Side-chain swaps in an antibody against Parkin coregulated gene protein homolog

This site on Parkin coregulated gene protein homolog posed a mixed chemical problem. Its helices and loops set aromatic and aliphatic groups among charges of both signs, so a binder had to cover greasy surface without leaving buried polar groups unpaired.

Target sequence: MQVEIEKLDYHHYLPLFFDGLCETGHPYEFFARQGVHDMLEHGGTKIQPAIPQLIIPIKNALNTRNRQVICTTLKVLQHLVMSGDLVGEALVPYYRQILPILNIFKNMNINSGDGIDYSQQKRENIGDLIQETLEVFERYGGEDAFINIKYMVPTYESCMIC

Starting antibody Fv: VH: QVQLVQSGAEVKKPGASVKVSCKASGYPLLAYIIHWVRQAPGQGLEWMGYINPLNGKTKYHQNFKDRVTMTRDTSISTAYMELSRLRSDDTAVYYCARDRDFYHGYHAMAYWGQGTTVTVSS VL: DIVMSQSPSSLSASVGDRVTITCKSSQSLLDSDDGINLLAWYQQKPGKSPKLLIYWASYRASGVPDRFSGSGSGTDFTLTISSLQPEDFATYYCQQGLIPITFGQGTKLEIK

Backbone model:
């Protein structure tokens, strides 16, 4: 690709790379994940307007029920809400579409001792990653974040407790 | 642009403690692992451990686990490494370094602080 | 701890030379899940912090000139400088990316 990331049409390409999060095999999973990483690092103000188009790719990735895809998607969501001003707040209206599915995975005991830890490989379980992700959502989602998280994930405890 | 700025040089006596700070800018501190690496005069690089600033979790190399504490203060984007019960062989330059990648546990250190010289002498 | 052995310990070369530094690990650094080798190369000049050159064995870091390349897989890795420049005289370290992280002992590259 000869076009700089800063020159890409984020309304077209960011959802396209998010669609790639369902990939599980090298090299396609690697390129999708790296493409998302690079766009979020360099997107600045172009990220927030693209958020409505990311919701379906996010839901599709979480619905795969593939543990690796789910964990990758949760990390991508953390990066997303950290990637620019107002991005976390812009996601709040969509919590009802993406958060309820986390209740399914929160109680999942498959691979509970073999959780994915991107810094440690295979040590962090999905439940811990979900809690971490929701804490990030609360921190970056503005004043309405907690109540909207709590509606969708009733077992969530605020990061203020930590 | 990503920048890690460390506290200044320290001279300590054996048995004392030292606390080195590392202030991050140009990126969200919570997003990336911070490593601590030291280098004794004329020697190679020695990894001491890391902290995940998001949750405060740490991993220490076995050689330091009894003497090192790594912390962070997210309100001022600063990580800390404290080494206690200093010995003369702790004389080294101490570096903080940010991990390259948000998503992977494949540690490579893309951004380094300028280093903090700690001298332990009687 | 994974032992990282670099060869040679020191090397003299002239501007324009092709330089090869090797790094060998005591166990495989290939992550079978992602197909990525967990090896990085650093350059360090006297009094300066290390600078990342290569990550994942063969990927050049941002801003690193094309004359630097990495290769290898598993336990055997190579850093190559295709045409040595005056600013390349430094010490080079390999690093494996599993916890606990370990570095090679370094290779000092000097002017002949």
């Amino acid at each position: 690709m000869q076009v700089e990331i800063e020159k890409l049409d984020y309304h077209h390409y960011l959802p396209l790379f998010f669609d790639g999060l369902c990939e599980t095999g090298h090299p396609y999973e690697f390129f999708a994940r790296q493409g998302v990483h690079d766009m979020l690092e360099h997107g600045g103000t172009k990220i927030q307007p693209a958020i409505p188009q990311l919701i379906i790719p996010i839901k599709n990735a979480l619905n795969t029920r593939n543990r690796q895809v789910i964990c990758t998607t949760l990390k991508v969501l953390q990066h997303l809400v950290m990637s620019g001003d107002l991005v976390g707040e812009a996601l709040v209206p969509y919590y009802r579409q993406i958060l309820p599915i986390l209740n399914i995975f929160k109680n999942m005991n498959i691979n509970s001792g073999d959780g994915i830890d991107y810094s440690q490989q295979k040590r962090e379980n999905i439940g811990d990653l979900i809690q971490e992700t929701l804490e990030v959502f609360e921190r970056y989602g503005g004043e309405d974040a907690f109540i909207n998280i709590k509606y969708m994930v009733p077992t969530y405890e605020s990061c203020m407790i930590c | 642009q990503v920048q890690l700025v460390q506290s200044g040089a320290e001279v300590k006596k054996p048995g004392a403690s030292v606390k080195v700070s590392c202030k991050a800018s140009g990126y969200p501190l919570l997003a990336y692992i911070i490593h601590w690496v030291r280098q004794a005069p004329g020697q190679g690089l020695e990894w001491m451990g890391y902290i995940n600033p998001l949750n405060g979790k740490t991993k220490y190399h076995q050689n330091f686990k009894d003497r090192v504490t790594m912390t962070r203060d997210t309100s001022i984007s600063t990580a800390y490494m404290e080494l206690s019960r200093l010995r003369s062989d702790d004389t080294a330059v101490y570096y903080c370094a940010r991990d390259r990648d948000f998503y992977h546990g494949y540690h490579a250190m893309a951004y380094w602080g300028q280093g903090t010289t700690v001298t332990v002498s009687s | 701890d994974i032992v990282m052995s670099q060869s040679p310990s020191s090397l003299s070369a002239s501007v324009g030379d092709r330089v090869t530094i090797t790094c060998k690990s005591s166990q495989s650094l290939l992550d079978s899940d992602d197909g990525i080798n967990l090896l990085a190369w650093y350059q360090q000049k006297p009094g300066k912090s290390p600078k990342l050159l290569i990550y994942w064995a063969s990927y050049r870091a941002s801003g690193v000139p094309d004359r630097f390349s990495g290769s290898g897989s598993g336990t055997d890795f190579t850093l190559t400088i295709s045409s040595l420049q005056p600013e390349d005289f430094a010490t080079y370290y390999c690093q494996q990316g599993l916890i606990p992280i370990t570095f090679g002992q370094g290779t000092k590259l000097e002017i002949k």

All structures and binding effects here were computed, and would need experiments to confirm them. Numbering ran sequentially along each chain. Antibody residues are marked VH or VL, and each variant was compared with the template, the best design up to that point.

Swapping F to I at position 102 of VH left the predicted hold on the target about as it was. In CDR-H3, phenylalanine had rested against target K75, Q78 and H79, whereas isoleucine reached only H79. New contacts may have compensated: VH R98 formed a salt bridge with target E41, and VL L98 met target Y118. The template kept phenylalanine.

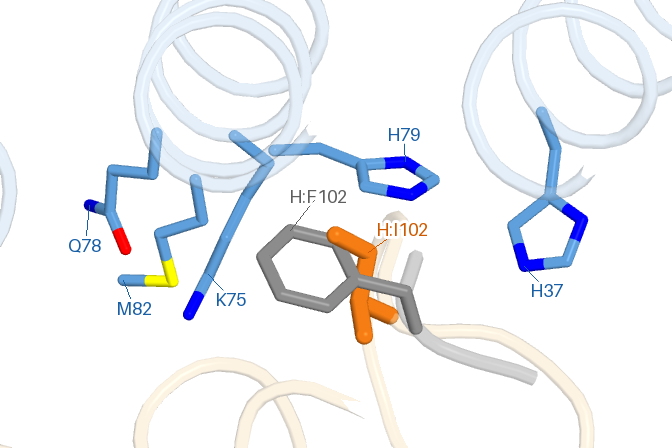
VH F to I at position 102, with the old side chain gray, the new one orange, and target H37, K75, Q78, H79 and M82 blue. Dashes in these pictures mark polar contacts in a single prediction; only those that persist from model to model count as bonds in the text.

With W to D at position 56 of VL, predicted affinity fell. This CDR-L2 tryptophan had lain against target F30. The variant could not be placed reliably, but a small charged group would presumably cover an aromatic ring poorly.

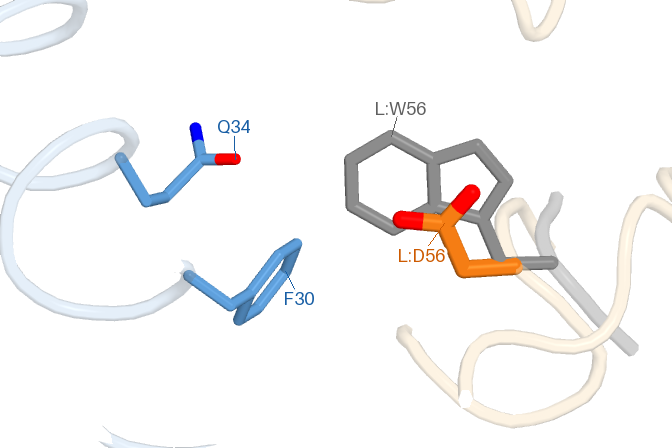
VL W to D at position 56, with target F30 and Q34.

Modelled binding with F to L at position 102 of VH trailed that of the template. No dependable structure showed what became of the contacts with target K75, Q78 and H79, so why leucine fared worse than isoleucine remained unexplained.

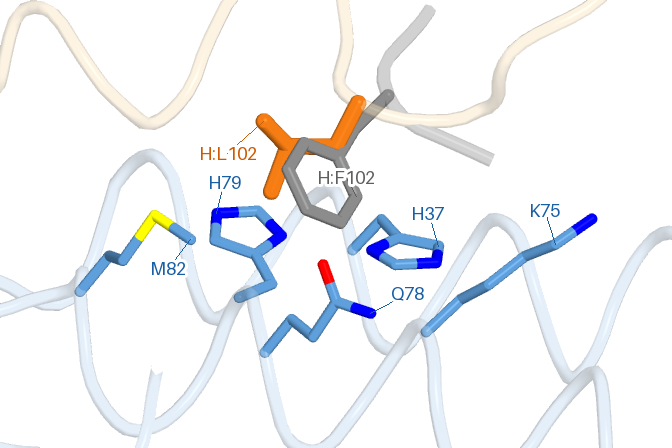
VH F to L at position 102, with target K75, Q78 and H79.

Changing D to L at position 31 of VL was roughly neutral for computed binding. The CDR-L1 aspartate had no steady partner, and leucine only grazed target K122. VL D34 lost its salt bridge to target R33 at no evident net cost. The template stayed unchanged.

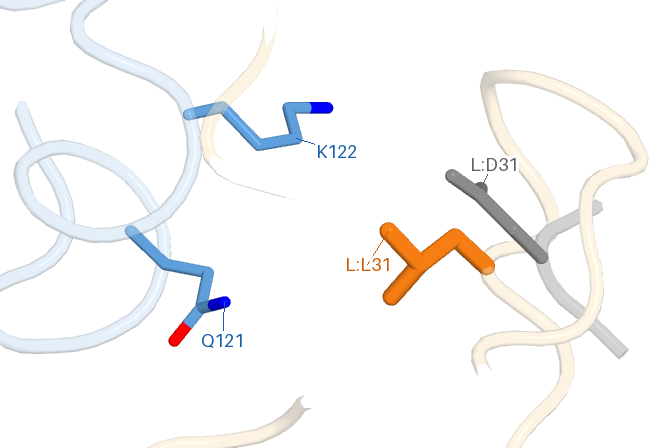
VL D to L at position 31, with target Q121 and K122.

The prediction for L to Y at position 98 of VL was an improvement. Leucine had made no consistent contact from CDR-L3, while tyrosine settled against target Q121, probably helped by its longer reach. This variant became the template.

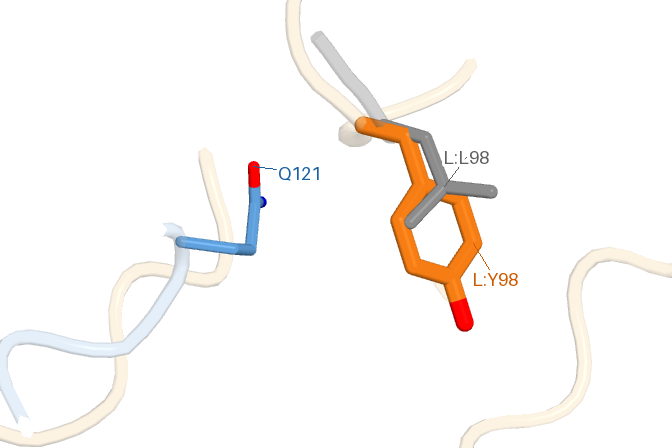
VL L to Y at position 98, with target Q121.

Swapping N to H at position 55 of VH made the predicted hold tighter. In CDR-H2, asparagine had merely brushed target E132, whereas histidine hydrogen-bonded to it. The ring may have placed a donor nearer the carboxylate. This swap was also carried forward.

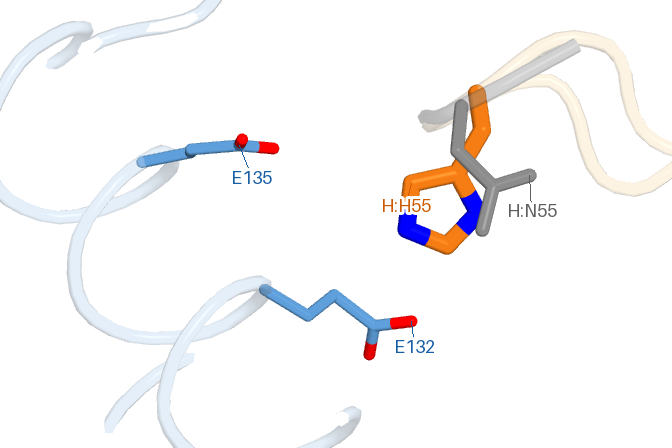
VH N to H at position 55, with target E132 and E135.

For Y to Q at position 106 of VH, expected affinity fell sharply. The CDR-H3 tyrosine had both covered target F30 and hydrogen-bonded to target R33. Glutamine hardly reached F30, the binder shifted, and VL Y59 lost contact with target F31. A flexible amide apparently could not replace the ring's broad surface.

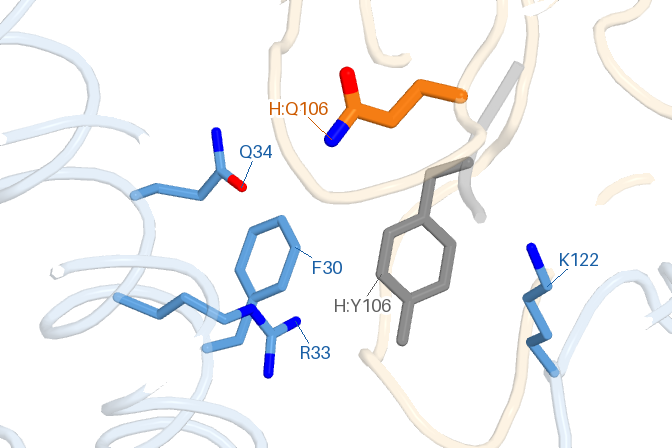
VH Y to Q at position 106, with target F30 and R33.

Predicted binding with Y to L at position 98 of VL resembled that of the template. This reversed the earlier swap, but with VH H55 present either side chain lay against target Y118. Leucine now had a partner, suggesting that a residue's value depended on its surroundings. Tyrosine was retained.

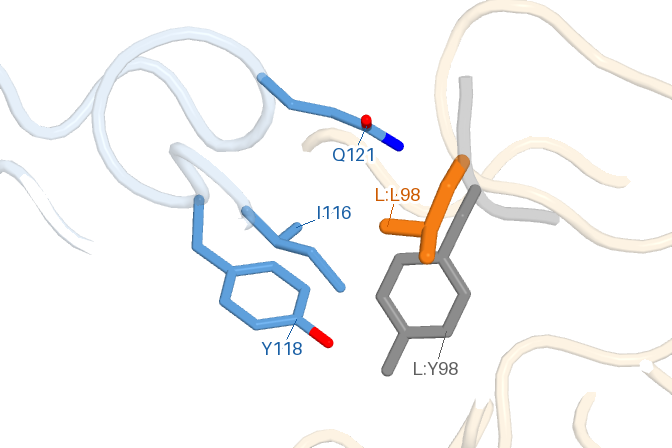
VL Y to L at position 98, with target I116, Y118 and Q121.

Changing I to Y at position 99 of VL made little difference to modelled binding. A backbone hydrogen bond between this CDR-L3 residue and target Q121 gave way to a glancing contact with target Q120, so that bond seemed dispensable. The swap was not kept.

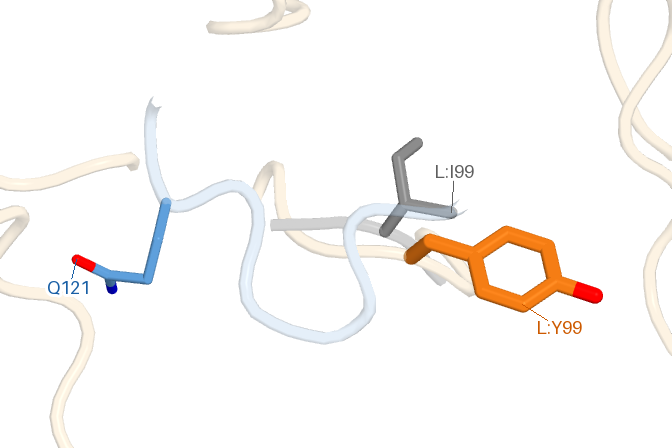
VL I to Y at position 99, with target Q121.

The computed result for P to M at position 28 of VH was a large setback. The CDR-H1 proline had scarcely touched target M82, while methionine pressed against target M82 and G84. VH F102 also traded target H37 for M82. The added packing did not explain the drop; proline's rigidity may have helped shape the loop.

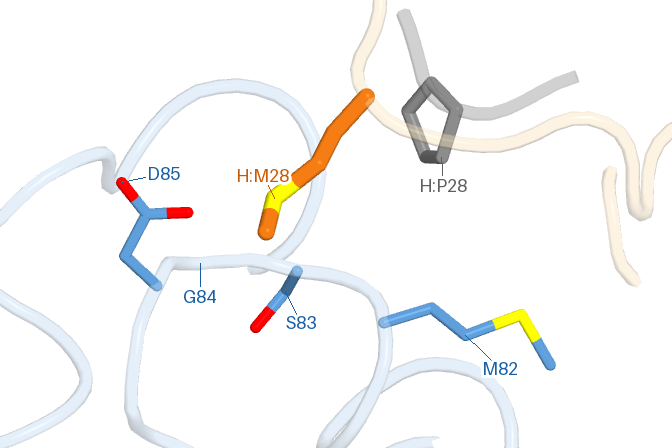
VH P to M at position 28, with target M82 and G84.

Swapping D to N at position 33 of VL left the predicted hold looser. The CDR-L1 aspartate had formed a salt bridge with target K122, whereas asparagine only skimmed target H26. The binder moved, and VH Y106 came off target F30. Because the two side chains are similar in size, the lost charge was the likely cause.

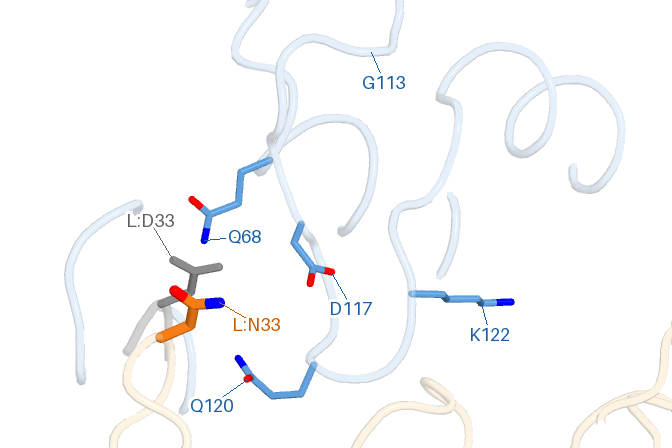
VL D to N at position 33, with target D117, Q120 and K122.

With Y to T at position 98 of VL, computed affinity fell steeply. Tyrosine had leaned on target Y118, but threonine found no lasting partner. VH F102 also lost target H37, and VH Y106 lost target F30. Threonine was probably too short and polar to supply the packing that tyrosine or leucine offered in this template.

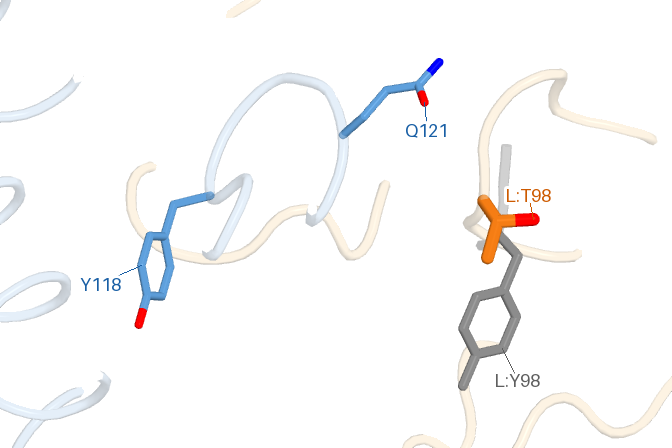
VL Y to T at position 98, with target Y118 and Q121.

Predicted binding with Y to G at position 103 of VH surpassed that of the template. Tyrosine had rested on target K75, while glycine made a backbone hydrogen bond to it. VH I33 and H107 gained contacts with target Y118, and VH F102 exchanged target K75 for M82, although VH Y106 lost its bond to target R33. Removing the ring may have let CDR-H3 settle more favorably. This variant became the template.

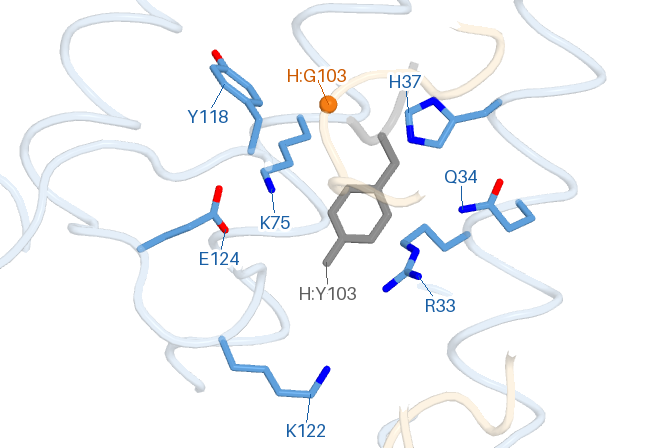
VH Y to G at position 103, with target R33, H37, K75 and Y118.

Changing D to H at position 34 of VL hurt modelled binding. Despite sitting near the like charge of target E29, this CDR-L1 aspartate had contacted target F30 and formed a salt bridge with target R33. Histidine made only a backbone hydrogen bond with target H26, and VH I33 and H107 lost target Y118. These losses seemingly outweighed any relief from repulsion.

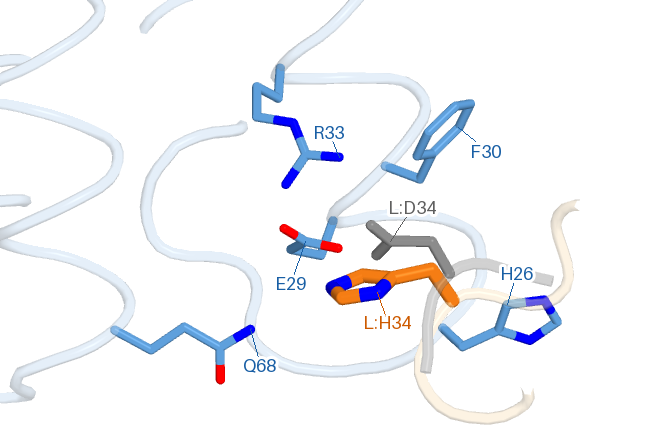
VL D to H at position 34, with target H26, E29, F30 and R33.

The best design overall combined N to H at position 55 and Y to G at position 103 of VH with L to Y at position 98 of VL. It was predicted to bind far better than the start, and its interface was modelled with confidence.

Its sequence: VH: QVQLVQSGAEVKKPGASVKVSCKASGYPLLAYIIHWVRQAPGQGLEWMGYINPLHGKTKYHQNFKDRVTMTRDTSISTAYMELSRLRSDDTAVYYCARDRDFGHGYHAMAYWGQGTTVTVSS VL: DIVMSQSPSSLSASVGDRVTITCKSSQSLLDSDDGINLLAWYQQKPGKSPKLLIYWASYRASGVPDRFSGSGSGTDFTLTISSLQPEDFATYYCQQGYIPITFGQGTKLEIK

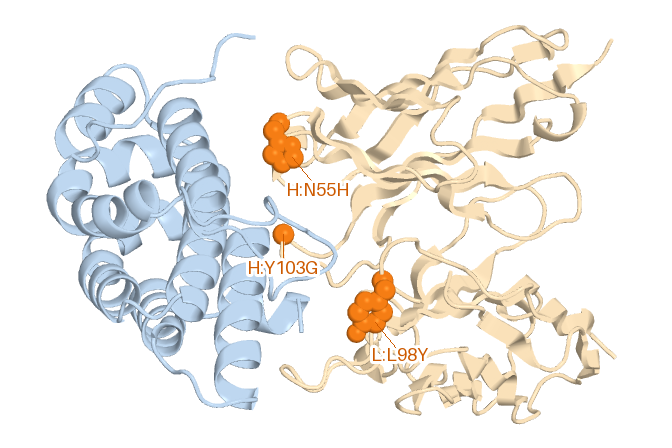
The whole final complex, with the target pale blue, the binder pale orange and side chains that differ from the start as orange spheres.

Some partners changed along the way. In the final model, VH H55 hydrogen-bonded to target Y118, VL D31 paired with target K122, and neither VL Y98 nor VH Y106 was among the main contacts. Several positions that were never varied also formed the interface: VH L30 met target R139 and Y140, VH L54 met target E132 and V136, and VH R98 and R100 paired with target E41 and D38, respectively.

Overall, the predictions favored aromatic side chains at VL 56 and VH 106, near target F30, and phenylalanine at VH 102 against the helix bearing target H79, where isoleucine was tolerated but leucine was not. They favored histidine for hydrogen bonding at VH 55, tyrosine at VL 98 (or leucine alongside VH H55), and aspartates at VL 33 and 34. Within the loops, they preferred proline to methionine at VH 28 and glycine to tyrosine at VH 103. They argued against replacing the rings near target F30 with polar groups, removing the charge from VL 33 or 34, shrinking VL 98 to threonine, or adding bulk merely to gain contact.